The target is the ribonuclease P protein component.

Target sequence: MRLRRSRDFQRIRQQGRSVASRLLVLAWAPTESDQVRVGFVVSRRIFKLATQRNRLKRLLSEAIRPCLPRLRSVDLVLIPRREALEADLQTLKAELQVLLRRARLLLANEASGRQRPAGSVHKGR

Starting minibinder sequence: MDEKKLDRLYKAFEKFFKDNPDLYAFFQSEEAEEVLEKILENPKDYSLEEVLEELAKESGDENFEEKLKKQAGKNPEGLKELEEEFEKIKKENQ

The predicted pose of the binder on its target:
């Protein structure tokens, strides 16, 4: 469920894709797992206080949690920008939704969050 | 190691990379910070181009140079400020 290894973060940076907003960067790469794995990168250079870093990790974890059932199975990293320091949860949730849509990571066409088993689709992607 | 110099240089790079999510994401890594720490041990030994080359090597991203060229076109002011900051740091290290 959670990304923990440095080599996984390296692989995502090297082989994956990224999108950015004012507050956040999302990076993701394919996974062989049936489940999404989520990691957080909160820079010690940008956020000097441990309380700041811990708060951001908690807020981002809370913001992504409701989205998890509706995400494609990928390895996903959330990276707060400097401007995220003063953001509240609702703002982070809203920007996260925008970024997940731009990245095409939300399961869009299955109402109620159910999806068919993976396989060839009749419509190109 | 002068933590203030590291913070200044780091901020200038962050600002330069801001508009390219892939470069920005790499720059948050421990590997990127380690490069800057090494450079700051003897900053006069390096040009900015050489610092960028070291970052590219540590990134393991074969497209890093292409991404840098795109970023230089998108954020020339950030590149200029980065170069100015690095030159200031070189002078202070004398």
């Amino acid at each position: 469920m959670r990304l923990r290894r440095s080599r996984d973060f390296q692989r995502i940076r090297q082989q994956g894709r990224s999108v950015a907003s004012r507050l956040l960067v999302l990076a993701w790469a394919p996974t062989e797992s049936d489940q999404v794995r989520v990691g957080f990168v909160v820079s010690r250079r940008i956020f000097k206080l441990a309380t700041q870093r811990n708060r951001l990790k908690r807020l981002l974890s809370e913001a992504i949690r409701p989205c998890l059932p509706r995400l494609r199975s990928v390895d996903l990293v959330l990276i707060p920008r400097r401007e995220a320091l003063e953001a509240d949860l609702q703002t982070l949730k809203a920007e996260l939704q925008v970024l997940l849509r731009r990245a095409r990571l939300l399961l869009a066409n299955e109402a109620s969050g159910r999806q068919r088993p993976a396989g060839s689709v009749h419509k190109g992607r | 190691m002068d933590e203030k110099k590291l913070d200044r240089l780091y901020k200038a790079f962050e600002k330069f990379f801001k508009d390219n999510p892939d470069l920005y994401a790499f720059f948050q890594s421990e590997e990127a910070e380690e490069v800057l720490e090494k450079i700051l041990e003897n900053p006069k030994d390096y040009s900015l181009e050489e610092v960028l080359e070291e970052l590219a090597k540590e990134s393991g991203d074969e497209n890093f140079e292409e991404k840098l060229k795109k970023q230089a076109g998108k954020n020339p002011e950030g590149l200029k400020e980065l170069e100015e900051e690095f030159e200031k740091i070189k002078k202070e290290n004398q």

Every structure and binding outcome here comes from computation, not from experiment.

## Trial 1

The binder's D22, in helix 2, hydrogen-bonds to S18 on a target strand. What does D22->E do?

Result: It is predicted to impair binding severely, and the model cannot place the variant reliably. The charge is unchanged, so the extra length may suit the S18 contact poorly in this design.

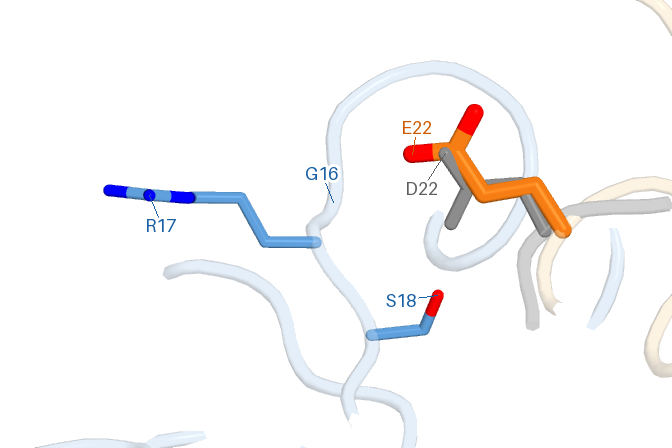
D22->E beside target G16, R17 and S18, with the old side chain gray, the new one orange and target residues blue. Throughout, dashed lines are the polar contacts of just the one model drawn; some don't hold up in repeat predictions, and the text doesn't count them.

## Trial 2

Binder D7, in helix 1, forms salt bridges with target R45 and K48, while P21, in helix 2, rests against target S18, V19 and A20. How do D7->Q and P21->Q fare together?

Result: The pair ranks far lower than the starting design, with no dependable binding geometry. Losing the charge, the proline's fit or both could be responsible.

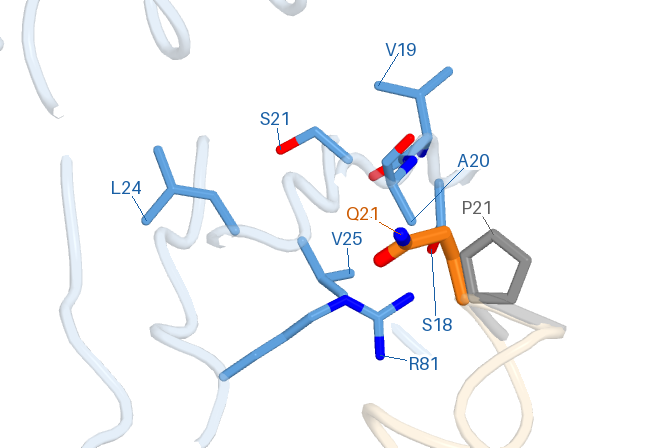
P21->Q overlaid on the earlier pose, near target S18, V19 and A20.

## Trial 3

In binder helix 3, E31 hydrogen-bonds to target Q10 and pairs with R13, while E33 lies against target R45 in a salt bridge. What follows from E31->D with E33->F?

Result: Predicted binding is greatly impaired, and the binder's placement becomes uncertain. Shortening one acid and removing the other may disrupt both arginine pairings, but their effects cannot be separated.

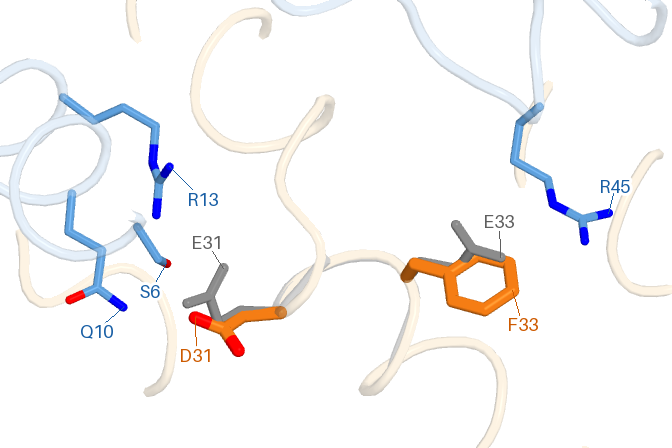
E31->D and E33->F overlaid on the earlier pose, near target Q10, R13 and R45.

## Trial 4

K11, in binder helix 1, only grazes target R82. Does K11->T matter?

Result: The variant ranks higher and becomes the best design so far. T11 also just grazes R82, so contacts do not explain the gain. Removing a positive charge near an arginine may ease repulsion.

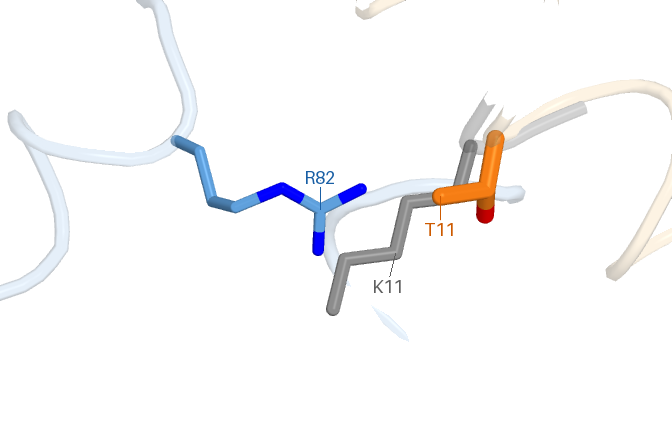
K11->T beside target R82.

## Trial 5

Binder Y10, in helix 1, hydrogen-bonds to S43 and leans on R45, both in a target loop. What happens with Y10->E?

Result: It ranks far below the best design so far and yields no trustworthy pose. Although an acid could pair with R45, it probably cannot replace the ring's broad packing surface.

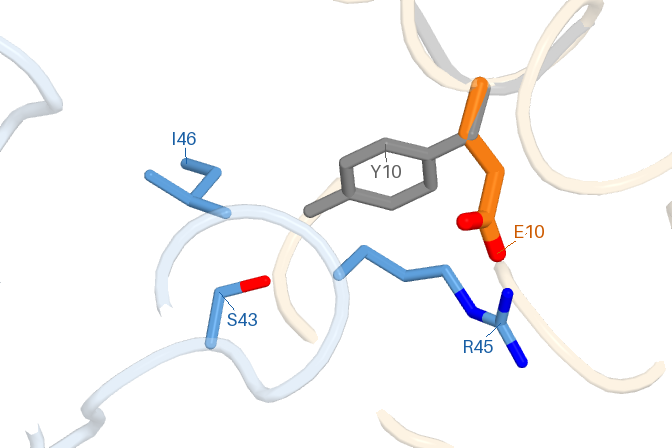
Y10->E overlaid on the earlier pose, near target S43, R45 and I46.

## Trial 6

In the best design so far, Q28 of helix 2 only brushes target V41, S43, I46 and I79. How does Q28->I compare?

Result: It is predicted to improve binding and is kept alongside T11. I28 nestles against target V41 and I79, and binder Y10 gains contact with target I46. A nonpolar side chain likely suits this hydrophobic patch better than an amide.

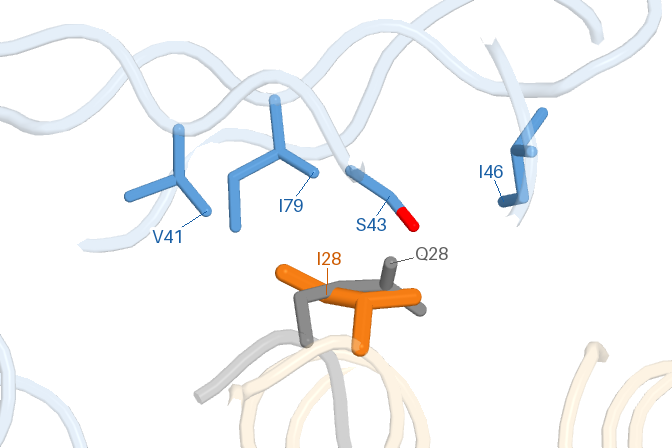
Q28->I among target V41, S43, I46 and I79.

## Trial 7

Binder A25, in helix 2, makes marginal contact with target R13 and I79. What is the effect of A25->T?

Result: The ranking is about the same, so A25 stays. T25 presses against both residues and hydrogen-bonds to target S18, while binder S29 also reaches R13. These added contacts bring no clear predicted benefit.

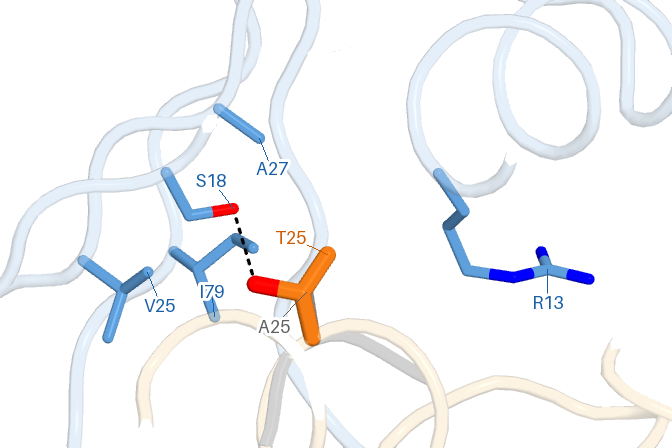
A25->T near target R13, S18 and I79.

## Trial 8

Binder D7 still forms salt bridges with R45 and K48 in the target loop. What does D7->H do?

Result: It is predicted to impair binding sharply, leaving no reliable model of the complex. Histidine is bulkier and mostly neutral, so it presumably cannot hold the two positive side chains as aspartate does.

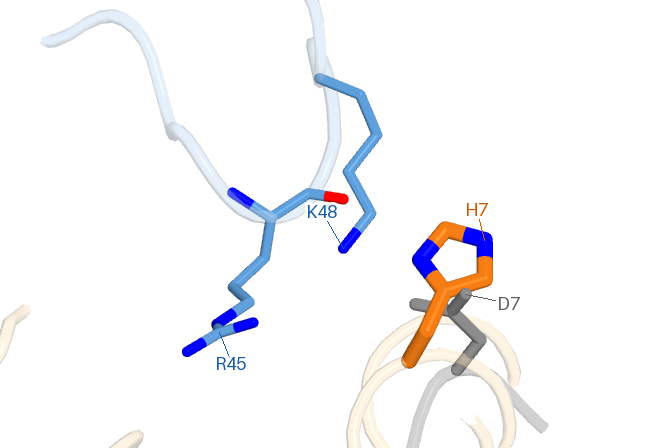
D7->H beside target R45 and K48.

## Trial 9

With T11 and I28 in place, binder D22 hydrogen-bonds to both the side chain and the backbone of target S18. How does D22->E fare here?

Result: Predicted binding is essentially unchanged, and D22 is retained. E22 loses the hydrogen bonds and merely skims target G16, R17 and S18. The same mutation is very costly in trial 1, so the improved interface may now compensate for it.

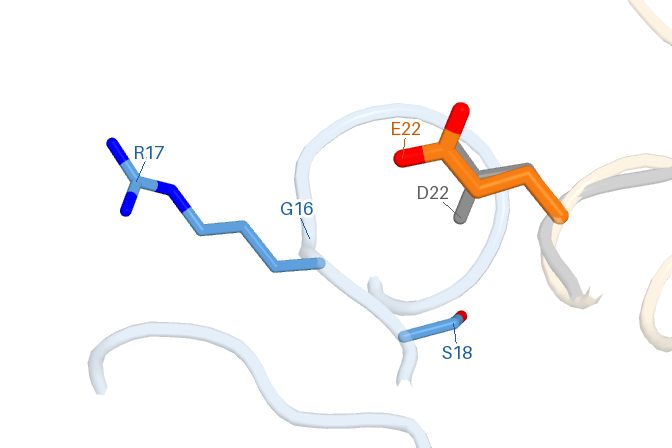
D22->E near target G16, R17 and S18.

## Trial 10

Binder D22 still has both hydrogen bonds to target S18. What about an aromatic replacement, D22->F?

Result: This variant ranks far lower. F22 lies against target G16 and R17 and bonds to S18 through its own backbone, but its side chain cannot hydrogen-bond. Since glutamate is tolerated in this design without those bonds, the larger problem may be a bulky nonpolar ring at a polar site.

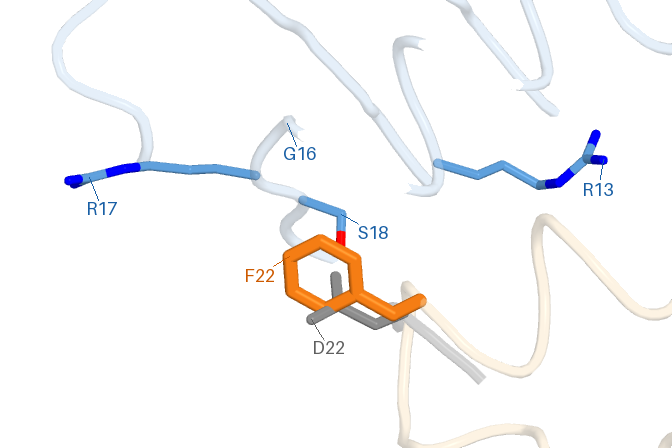
D22->F near target G16, R17 and S18.

## Trial 11

Binder E31 touches and hydrogen-bonds to Q10 and forms a salt bridge with R13, both on a target helix. How does E31->L rank?

Result: It ranks lower. L31 keeps contact with Q10, and binder S29 gains contact with R13, but both polar interactions disappear. Packing alone seems an inadequate substitute for the carboxylate.

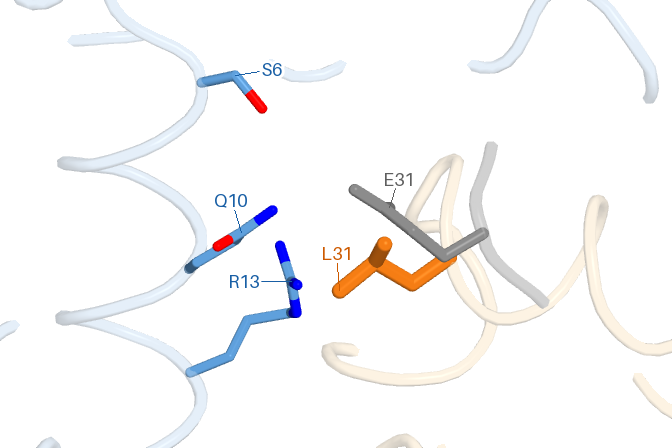
E31->L beside target S6, Q10 and R13.

## Trial 12

Binder Y10 hydrogen-bonds to target S43 and rests on R45 and I46, while binder A25 scarcely reaches target R13 and I79. What do Y10->L and A25->L do together?

Result: They are predicted to impair binding heavily, and no convincing pose emerges. Losing the ring at position 10 or crowding position 25 could explain this, but neither mutation is tested alone.

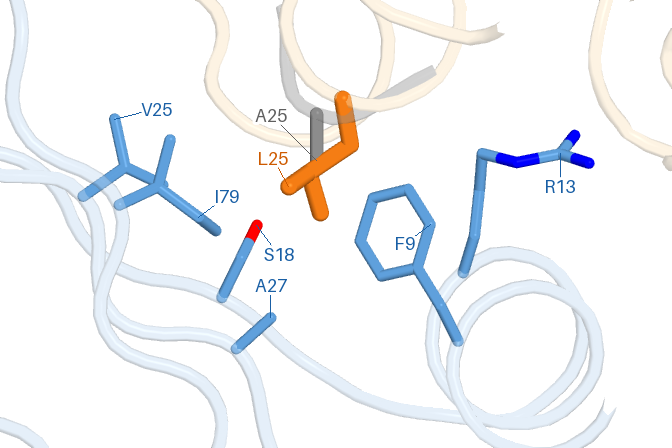
A25->L near target R13, S18 and I79.

## Trial 13

Binder Y10 meets target S43, R45 and I46, and binder I28 sits against target V41 and I79. What comes of Y10->H with I28->M?

Result: The pair ranks higher, and both mutations join T11 in the best design so far. H10 keeps only the R45 contact, while M28 touches I46 and I79. The S43 hydrogen bond thus appears dispensable here. Flexible methionine may cover I46 as the smaller ring withdraws, though neither mutation can be credited separately.

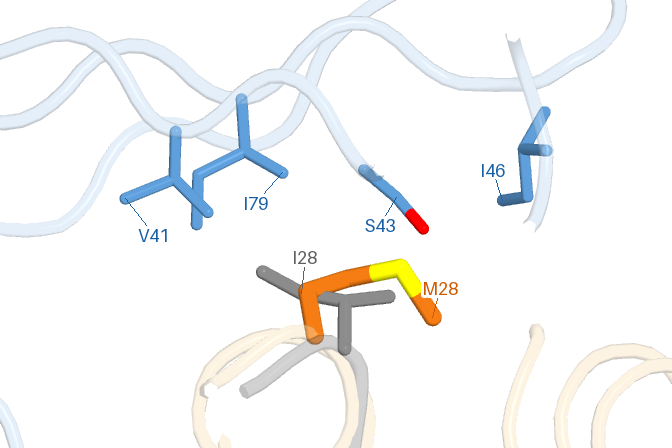
I28->M among target V41, S43, I46 and I79.

## Trial 14

Binder T11 lightly touches target R82, and binder M28 lies against target I46 and I79. How do T11->Y and M28->F fare?

Result: Predicted binding is strongly impaired. Y11 settles against R82, and F28 meets target S43 and I46 but leaves I79. The salt bridge between binder K18 and target E83 is also lost. One or both rings may push the binder out of position.

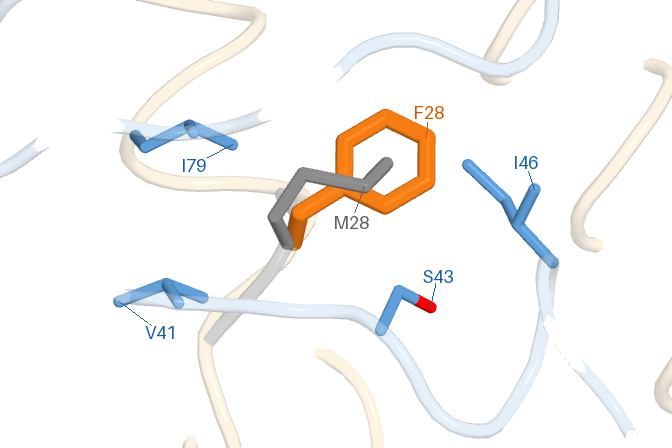
M28->F among target V41, S43, I46 and I79.

## Trial 15

Binder E14, in helix 1, contacts target I46 and pairs with R82, while binder P21 covers target S18, V19 and A20. What happens with E14->D and P21->G?

Result: The variant ranks lower. D14 loses the salt bridge and hardly reaches I46, and G21 only skims the target's strands. Binder K18 loses target E83, and binder D22 rearranges its bonding to S18. Binder Y24 and A25 gain contacts with target I79 and R13, respectively, apparently too little to compensate. Shorter reach, a looser backbone or both may be at fault.

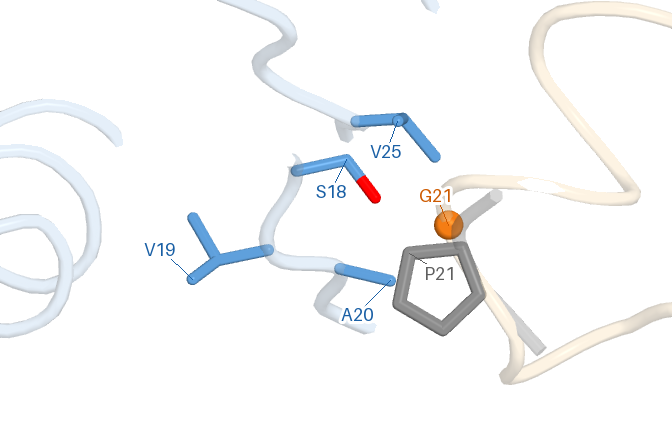
P21->G near target S18, V19, A20 and V25.

## Trial 16

L6, in binder helix 1, rests against target R45. Does L6->I change anything?

Result: It ranks about level with the best design so far, so L6 stays. I6 keeps the contact, and binder E37 gains a salt bridge with R45. Either isomer seems able to cover the arginine's nonpolar stem.

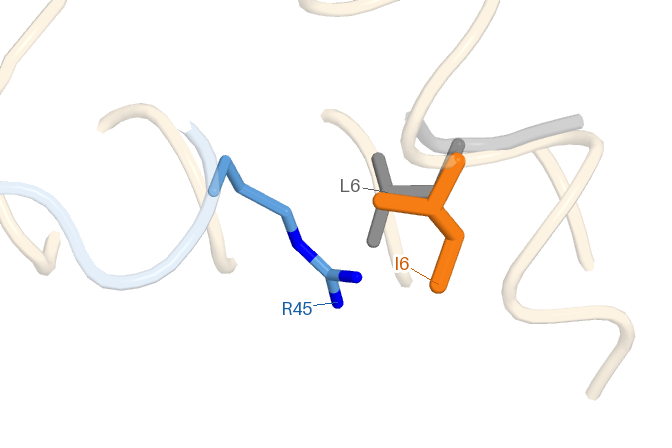
L6->I beside target R45.

## What the target wants

The best design overall comes from trial 13. It carries Y10->H, K11->T and Q28->M, ranks far higher than the start and has a confidently predicted interface.

Final sequence: MDEKKLDRLHTAFEKFFKDNPDLYAFFMSEEAEEVLEKILENPKDYSLEEVLEELAKESGDENFEEKLKKQAGKNPEGLKELEEEFEKIKKENQ

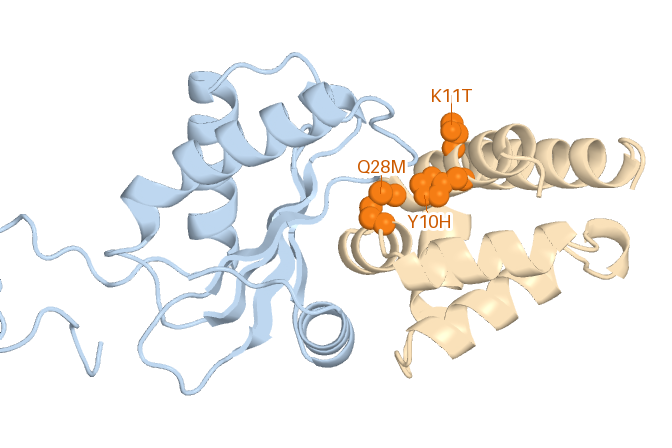
The final complex, with the target pale blue, the binder pale orange and side chains that differ from the start as orange spheres.

The predictions favor acids facing this target's positive residues. Binder E3, D7 and E33 pair with target R45, D7 also with K48, E14 with R82, and E31 with R13. Single mutations support this at positions 7 and 31. Binder K18 supplies the opposite charge for target E83.

For packing, they favor a ring at binder position 10, tyrosine or histidine, against target R45, and isoleucine or methionine at 28 against the hydrophobic patch around target I79. Along the target's strands, the favored design keeps P21 and a small polar D22 that bonds to target S18. Binder Y24 and F26 also pack at the interface but are untested. Threonine is preferred to lysine at binder position 11.

The predictions argue against removing the acids at binder positions 7 and 31, or placing glutamate at 10 or phenylalanine at 22. Aromatics at 11 and 28, and replacements for P21, are suspect only from paired mutations. Extra contacts alone do not ensure better predicted binding.